# Designing a minibinder for a PrcB C-terminal domain protein

The starting design was a 70-residue helical minibinder against a PrcB C-terminal domain-containing protein from bacterial candidate phyla, possibly a single domain of that protein.

Target: MPWRSALLSLGVLLLAGACAGRTSGTPLSFSTVELGVSSGIREPTRIVARTSREWLVVWARHVQPVGAVVPPPVDFSREMVVGVFMGQRETGGYQIEIIGVERTASVLRVLYVTREPEAGAILTQALTQPFHLVRLARDDAFVSFVRESGAR

Starting design: QELSDDEIIRAYYRARLDQFGSVKDKFTPKQRRFYDRMKADDFDTDDDEEIDAFFALYQIYLAVQAAAAA

Here is the predicted structure of the unmutated complex.
Amino acid sequence: MPWRSALLSLGVLLLAGACAGRTSGTPLSFSTVELGVSSGIREPTRIVARTSREWLVVWARHVQPVGAVVPPPVDFSREMVVGVFMGQRETGGYQIEIIGVERTASVLRVLYVTREPEAGAILTQALTQPFHLVRLARDDAFVSFVRESGAR
Amino acid sequence: QELSDDEIIRAYYRARLDQFGSVKDKFTPKQRRFYDRMKADDFDTDDDEEIDAFFALYQIYLAVQAAAAA
């Protein structure tokens, strides 16, 4: 599968009455591969990796220099990786986190939140690239990334 | 200059040759033949089975390192 098959989902949460009307899927278990604020991926990006080849390529963009660090092994006959990358921010205080994964009849939904610094906060003056990579049971469904309204 | 997927895979392989060499006595005959092909740059970067073979060799290296650290 090509690297460019990462899905860019425009997950617009319509707040006018939408919270009561949304059809939920069956929740699925997932676990964190890595959660952090430093990545070589500097543009907003969503990834789906279903093969070891795709995983090496994603990892090569994420951790530089290429080849120096082998990614955590994943058994892609049983599992897959999904990830969200916020893109580069001028300061600390930003976060992105996958908070749920749901399965509908035909779609695998990856739910995530973003957080911005509070007004007036004292912020680390360093470039950051917040991201979250998770692993879950292999599923061949179309993957949709949905941004939820986050607390805080 | 972005690296192609092929160049990325080759970079992983080249960076691991010394590590794999240090533990090649732990490889099966099939794994040793794959390692020799890696050294000769004789592999298929589009073949998922060969990439999985690379990861299998790396797991042997990690297991040896973990045993030495214990």

Binder helix 1 laid I8, I9 and Y12 against a target helix bearing L56, V57 and A60. Binder helix 3 ran from target T51 and S52 to the loop holding V70, P71 and P73. Binder D5 and D46 formed salt bridges with target R53.

All structures and binding outcomes here were computed, and none was measured. Each candidate was built on the running best, initially the starting design, and its mutations were carried forward only if it came out ahead.

## Q59M

Binder Q59, in helix 3, rested against target P73. Replacing it with methionine left predicted binding about the same. M59 kept the contact, suggesting that either flexible side chain could cover the proline ring.

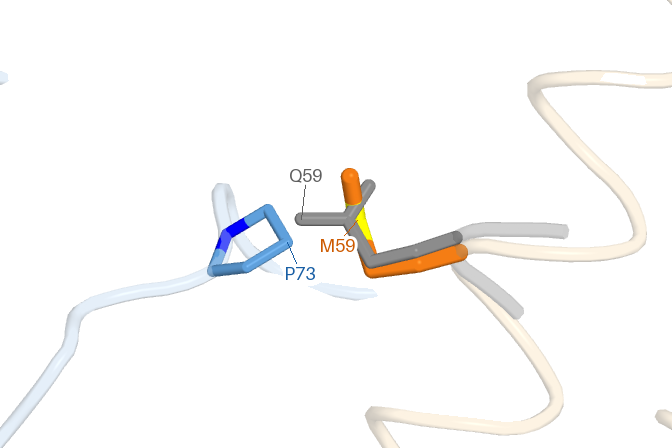
Binder Q59M beside target P73, with the old side chain gray, the new one orange and target residues blue, as in all close-ups. Each close-up shows one of several predicted models, with close polar atoms joined by dashes; the text counts only contacts that most of the models share.

## D46F+D48K+Y58W

Binder loop residue D46 paired with target R53, while D48 and Y58 in helix 3 touched target T51 and V70. The modelled interaction became much weaker. F46 only grazed R53, K48 found no stable partner, and W58 stayed on V70. Binder D5 also lost its salt bridge. Removing acids near an arginine probably hurt, though the mutations were not separated.

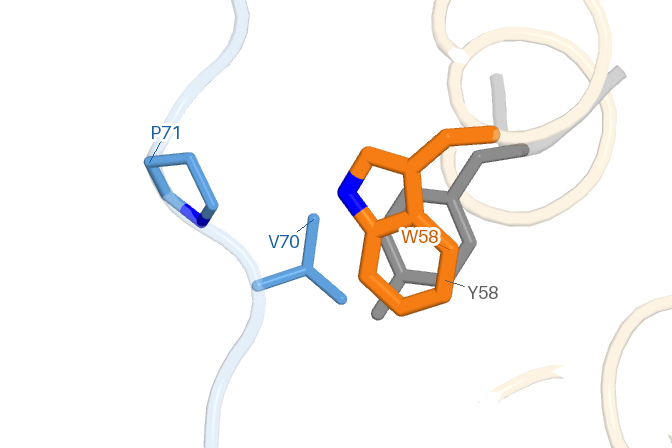
Binder Y58W with target V70 and P71.

## L3A

Binder L3, ahead of helix 1, lay against target V66. Trimming it to alanine was predicted to impair binding. A3 made a backbone hydrogen bond to target R61, but V66 lost both this residue and binder I8. Reduced hydrophobic cover may explain the cost.

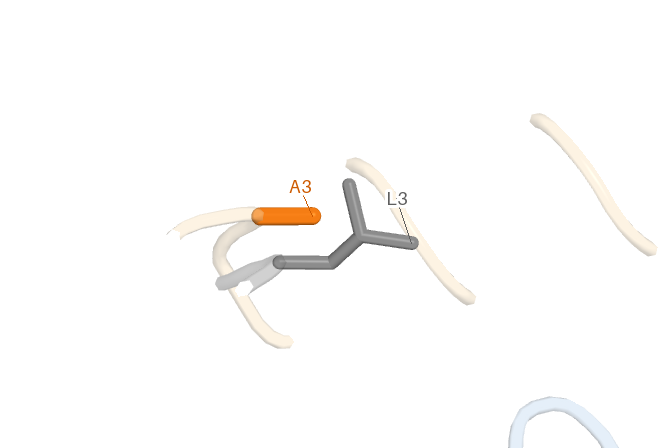
Binder L3A, with the old binder laid onto the new pose and no target residue near enough to draw.

## D6A+Y58R+Q59Y

Binder D6 in helix 1 brushed target R53, while Y58 and Q59 met target V70 and P73. This candidate was far less likely to bind, by the model, which could not place it reliably. A charged arginine facing a nonpolar loop was one plausible cause among the three changes.

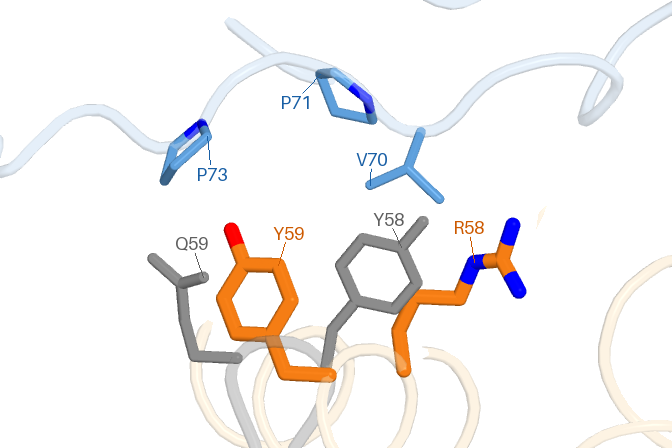
Binder Y58R+Q59Y with target V70, P71 and P73.

## F55P

Binder F55 reached from helix 3 to target S52, L56, V70 and P71. Proline here sharply weakened the modelled interaction and left the binding position uncertain. Proline lacks the backbone NH that a helix needs for hydrogen bonding, so it probably distorted helix 3.

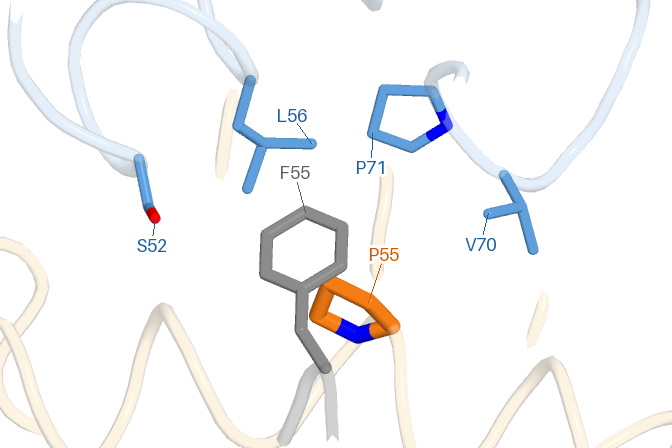
Binder F55P with target S52, L56, V70 and P71.

## Y58A

Binder Y58 leaned on target V70. With alanine in its place, predicted binding hardly moved. A58 scarcely reached V70, and helix 1 traded contacts with target V66 for new ones with V57, W59 and Q64. The aromatic ring appeared dispensable.

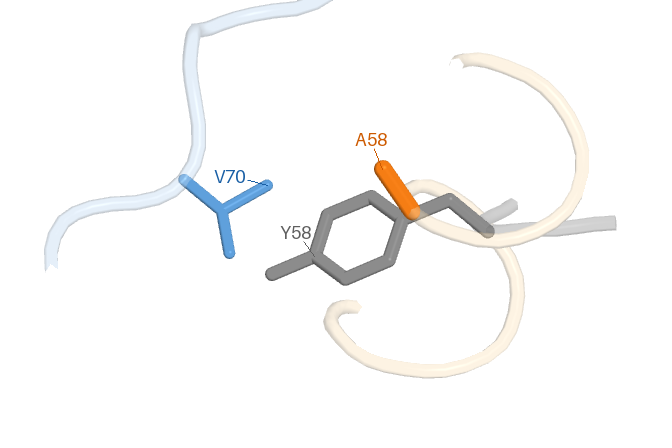
Binder Y58A with target V70.

## D48E+L62A

At opposite ends of binder helix 3, D48 touched target T51 and L62 had no lasting target contact. The pair was predicted to improve binding and became the running best.

E48 hydrogen-bonded to target T51 and to the backbone of S52 and R53, while A62 settled against target V70. Glutamate's extra carbon plausibly let it reach the start of the target helix, where exposed NH groups suit an acid. Alanine may have allowed a closer approach at the other end. Neither mutation was tested alone.

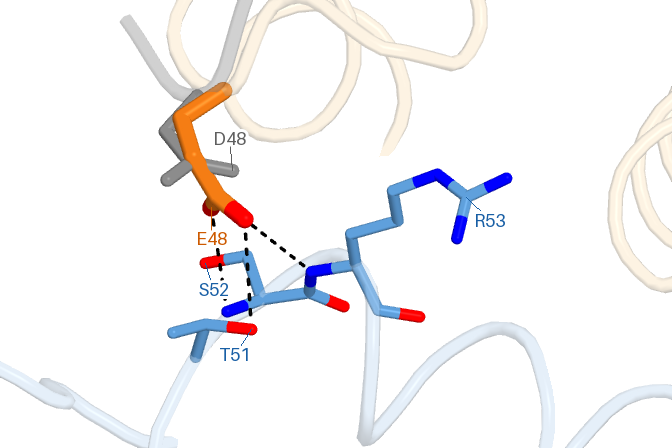
Binder D48E with target T51, S52 and R53.

## I9F+F54Y

Binder I9 sat against target R53, L56 and V57, and F54 in helix 3 also met L56. By the model, binding became much less likely. The binder shifted, F9 lost V57, and Y54 left L56 for a faint contact with target V70. The patch around L56 may have had little room for added bulk or a hydroxyl.

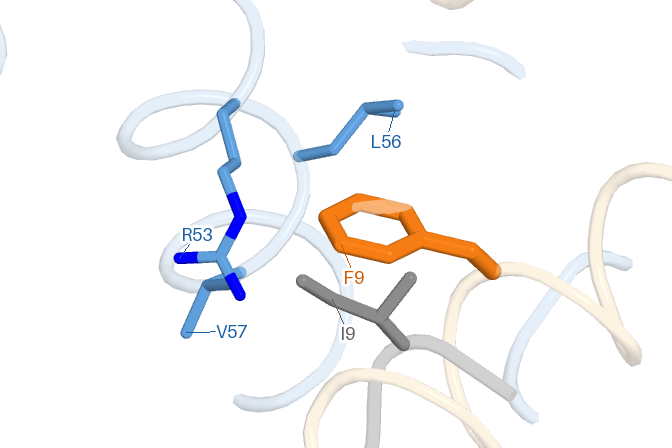
Binder I9F with target R53, L56 and V57.

## F43D

Binder F43, in the loop before helix 3, had no steady contact with the target. Aspartate there was predicted to impair binding severely, and no reliable arrangement emerged. Interface contacts did not explain this. The phenylalanine may have supported the binder's own fold, including the loop carrying T45 and D46.

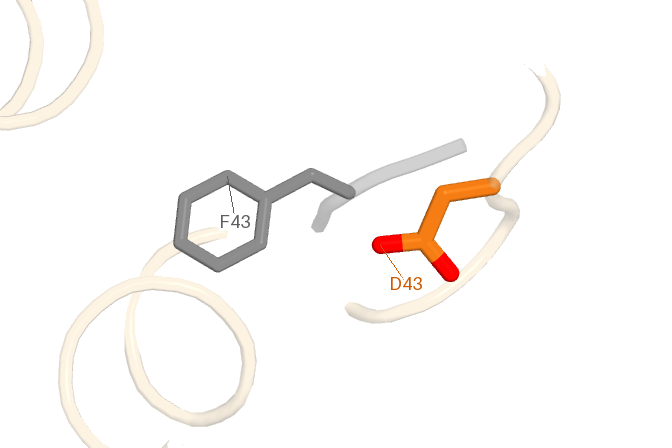
Binder F43D, laid onto the earlier design's pose, with no target residue near enough to draw.

## I9E+Y58W

Binder I9 covered target R53, L56 and V57, while Y58 lay on target V70 and P71. The modelled interaction grew far weaker, with no dependable placement. Although glutamate can pair with arginine, here it would also have pressed a charge against leucine and valine. The bulkier W58 may have contributed.

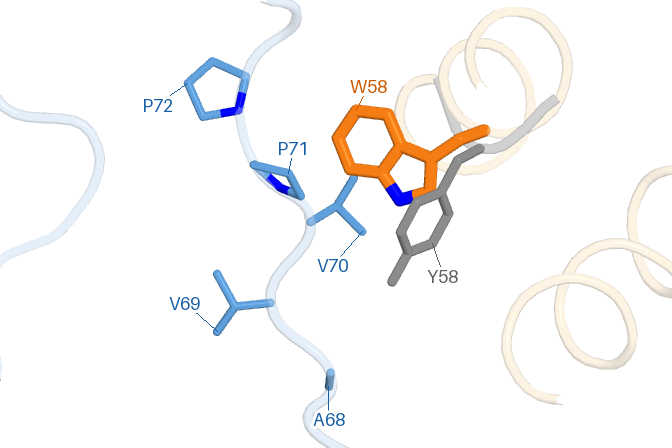
Binder Y58W, laid onto the earlier design's pose, with target A68, V69, V70, P71 and P72.

## I8R+A15K+Y58F

Binder I8 contacted target A60, R61 and Q64, A15 touched target V66, and Y58 met target V70 and P71. Predicted binding fell steeply. R8 brought its positive charge close to R61, which lost its salt bridge with binder D5. K15 made no lasting contact, while F58 kept the tyrosine's partners. Repulsion was a likely, though not isolated, cause.

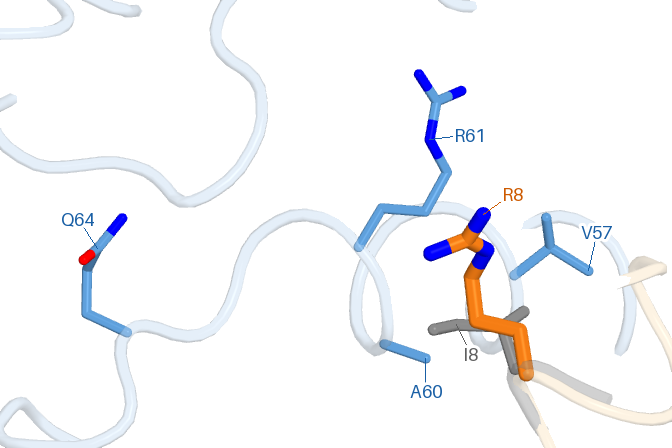
Binder I8R with target V57, A60, R61 and Q64.

## A15F

Binder A15, in helix 1, sat beside target V66. Phenylalanine made the candidate less likely to bind, by the model. F15 gained no stable partner, and binder F54 lost target L56. As with lysine earlier, the larger side chain gave up alanine's contact, suggesting a poor fit for bulk here.

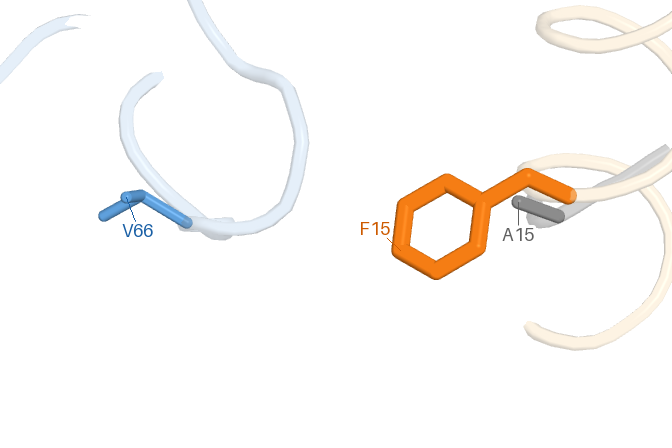
Binder A15F with target V66.

## S4T+I8V+D46L

Binder S4 grazed target R61, I8 met target A60, R61 and Q64, and D46 paired with target R53. Together these mutations were predicted to impair binding greatly. T4 behaved like serine, V8 fell short of Q64, and L46 could not form the salt bridge. Binder T45 also lost its hydrogen bond to R53. Binder D6 picked up that arginine, apparently without making up for the losses.

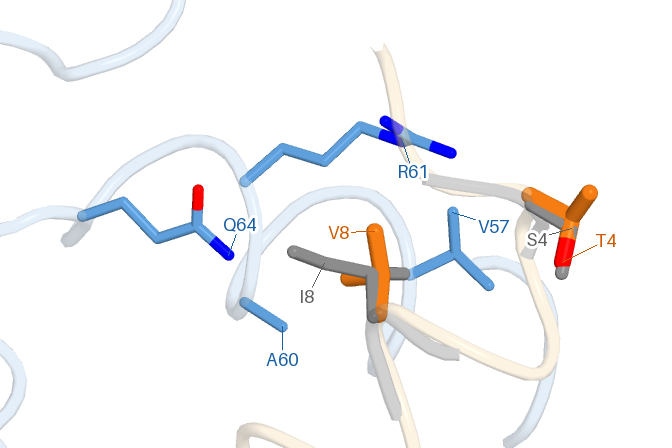
Binder I8V+S4T with target V57, A60, R61 and Q64.

## I51V+A62L

In binder helix 3, I51 touched target S52, R53 and L56, and A62 touched target V70. The modelled interaction got weaker. V51 no longer reached L56. The restored L62 still met V70, but binder Q59 lost its hydrogen bond to the target P71 backbone. Either lost packing or renewed crowding could have been responsible.

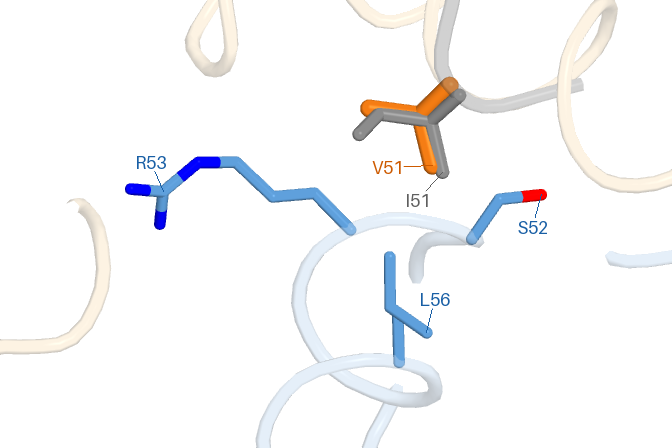
Binder I51V with target S52, R53 and L56.

## Y35F+D52E+F55L

Binder Y35, in helix 2, had no regular target partner. Binder D52 hydrogen-bonded to target S52, and F55 lay against target S52, W55 and L56. This candidate was more likely to bind, by the model, and took over as the running best.

F35 stayed off the interface and L55 touched the target only lightly. E52 kept the hydrogen bond and added packing against target S52, which binder E48 now also hydrogen-bonded. A better fit around that serine may have helped, but no single mutation could be credited.

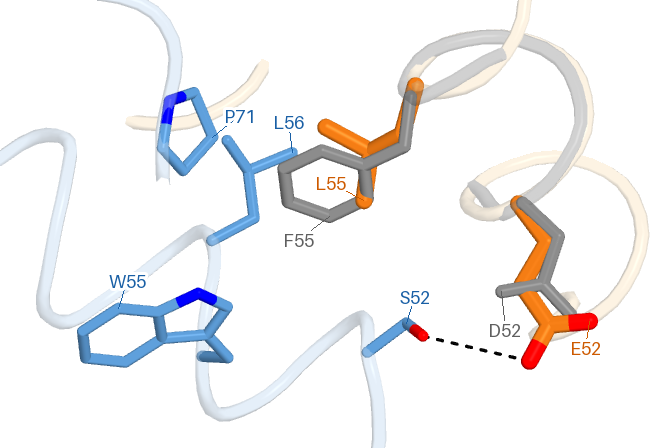
Binder F55L+D52E with target S52, W55, L56 and P71.

## Q19S+E48T+Y58I

Binder Q19 in helix 1 brushed target A68, E48 engaged target T51, S52 and R53, and Y58 covered target V70 and P71. Predicted binding was essentially unchanged. S19 skimmed target V69, T48 lost the glutamate's contacts, and I58 kept both partners. Gains elsewhere, including binder R16 and F20 against V69, may have offset the loss at position 48.

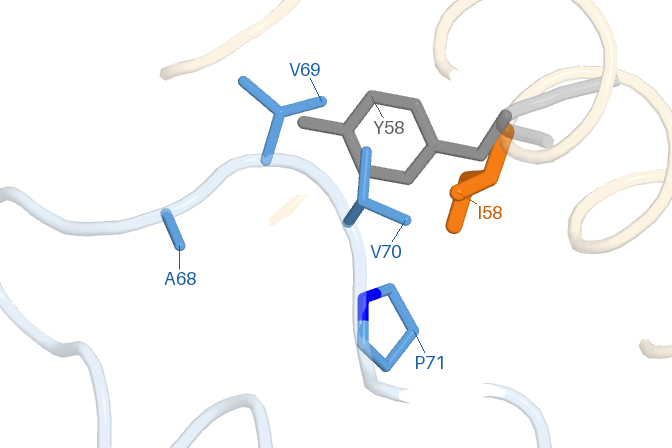
Binder Y58I with target A68, V69, V70 and P71.

## E48P

Binder E48 hydrogen-bonded to target S52 and the backbone of S52 and R53. Proline alone was predicted to impair binding. P48 made no steady contact, and binder I51 lost target L56. Losing the hydrogen bonds probably mattered, although threonine had lost them too, so compensation in that candidate or proline's rigidity may explain the difference.

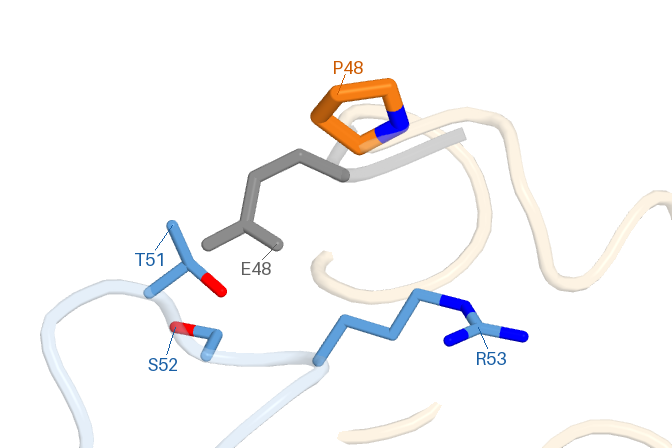
Binder E48P with target T51, S52 and R53.

## Y58V

Binder Y58 still rested on target V70 and P71. With valine, the modelled interaction got stronger, giving a new running best. V58 kept the same partners, so contacts alone did not explain the gain. A compact hydrophobic group may have fitted this loop more snugly than a ring while covering more than alanine. Isoleucine, tested only alongside other mutations, neither confirmed nor contradicted that idea.

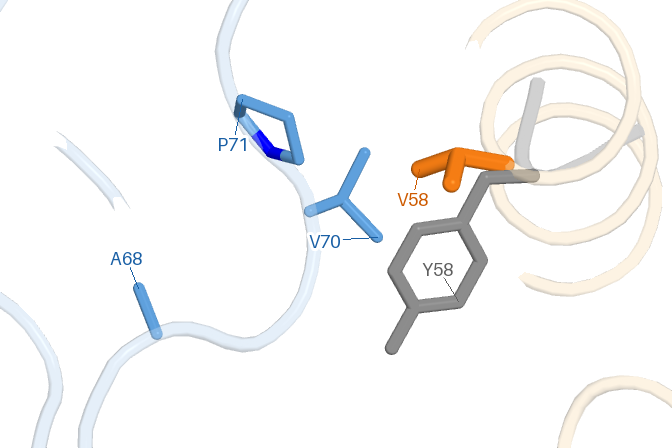
Binder Y58V with target A68, V70 and P71.

## The overall best design

The best design carried Y35F+D48E+D52E+F55L+Y58V+L62A. It was predicted to bind far better than the start, with a confidently modelled interface.

Final design: QELSDDEIIRAYYRARLDQFGSVKDKFTPKQRRFFDRMKADDFDTDDEEEIEAFLALVQIYAAVQAAAAA

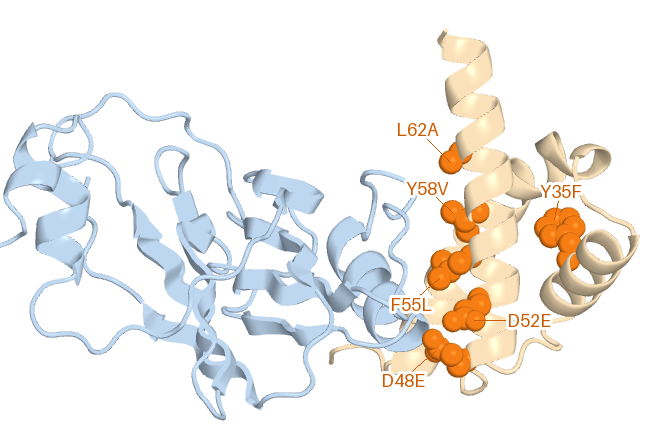
The final complex, with the target pale blue, the binder pale orange and side chains that differ from the start as orange spheres.

## What this target wants

The predictions favored hydrophobic cover for the target helix around L56, V57 and A60, supplied by binder I8, I9, Y12, I51 and F54. Candidates that changed the isoleucines all fared worse, though always with other mutations present.

Around that patch, the model favored acids. Binder D6 and D46 paired with target R53, binder E2 and D5 paired with target R61, and binder E48 and E52 hydrogen-bonded at target S52. Against the target loop from V70 to P73, it favored compact nonpolar residues, V58 and A62, with binder Q59 bonding to the P71 backbone.

The predictions argued against positive charge beside the target's arginines, nonpolar replacements for binder D46, bulk at binder position 15, and proline at binder positions 48 and 55. They also favored keeping binder L3 and F43, the latter even though it made no steady contact with the target.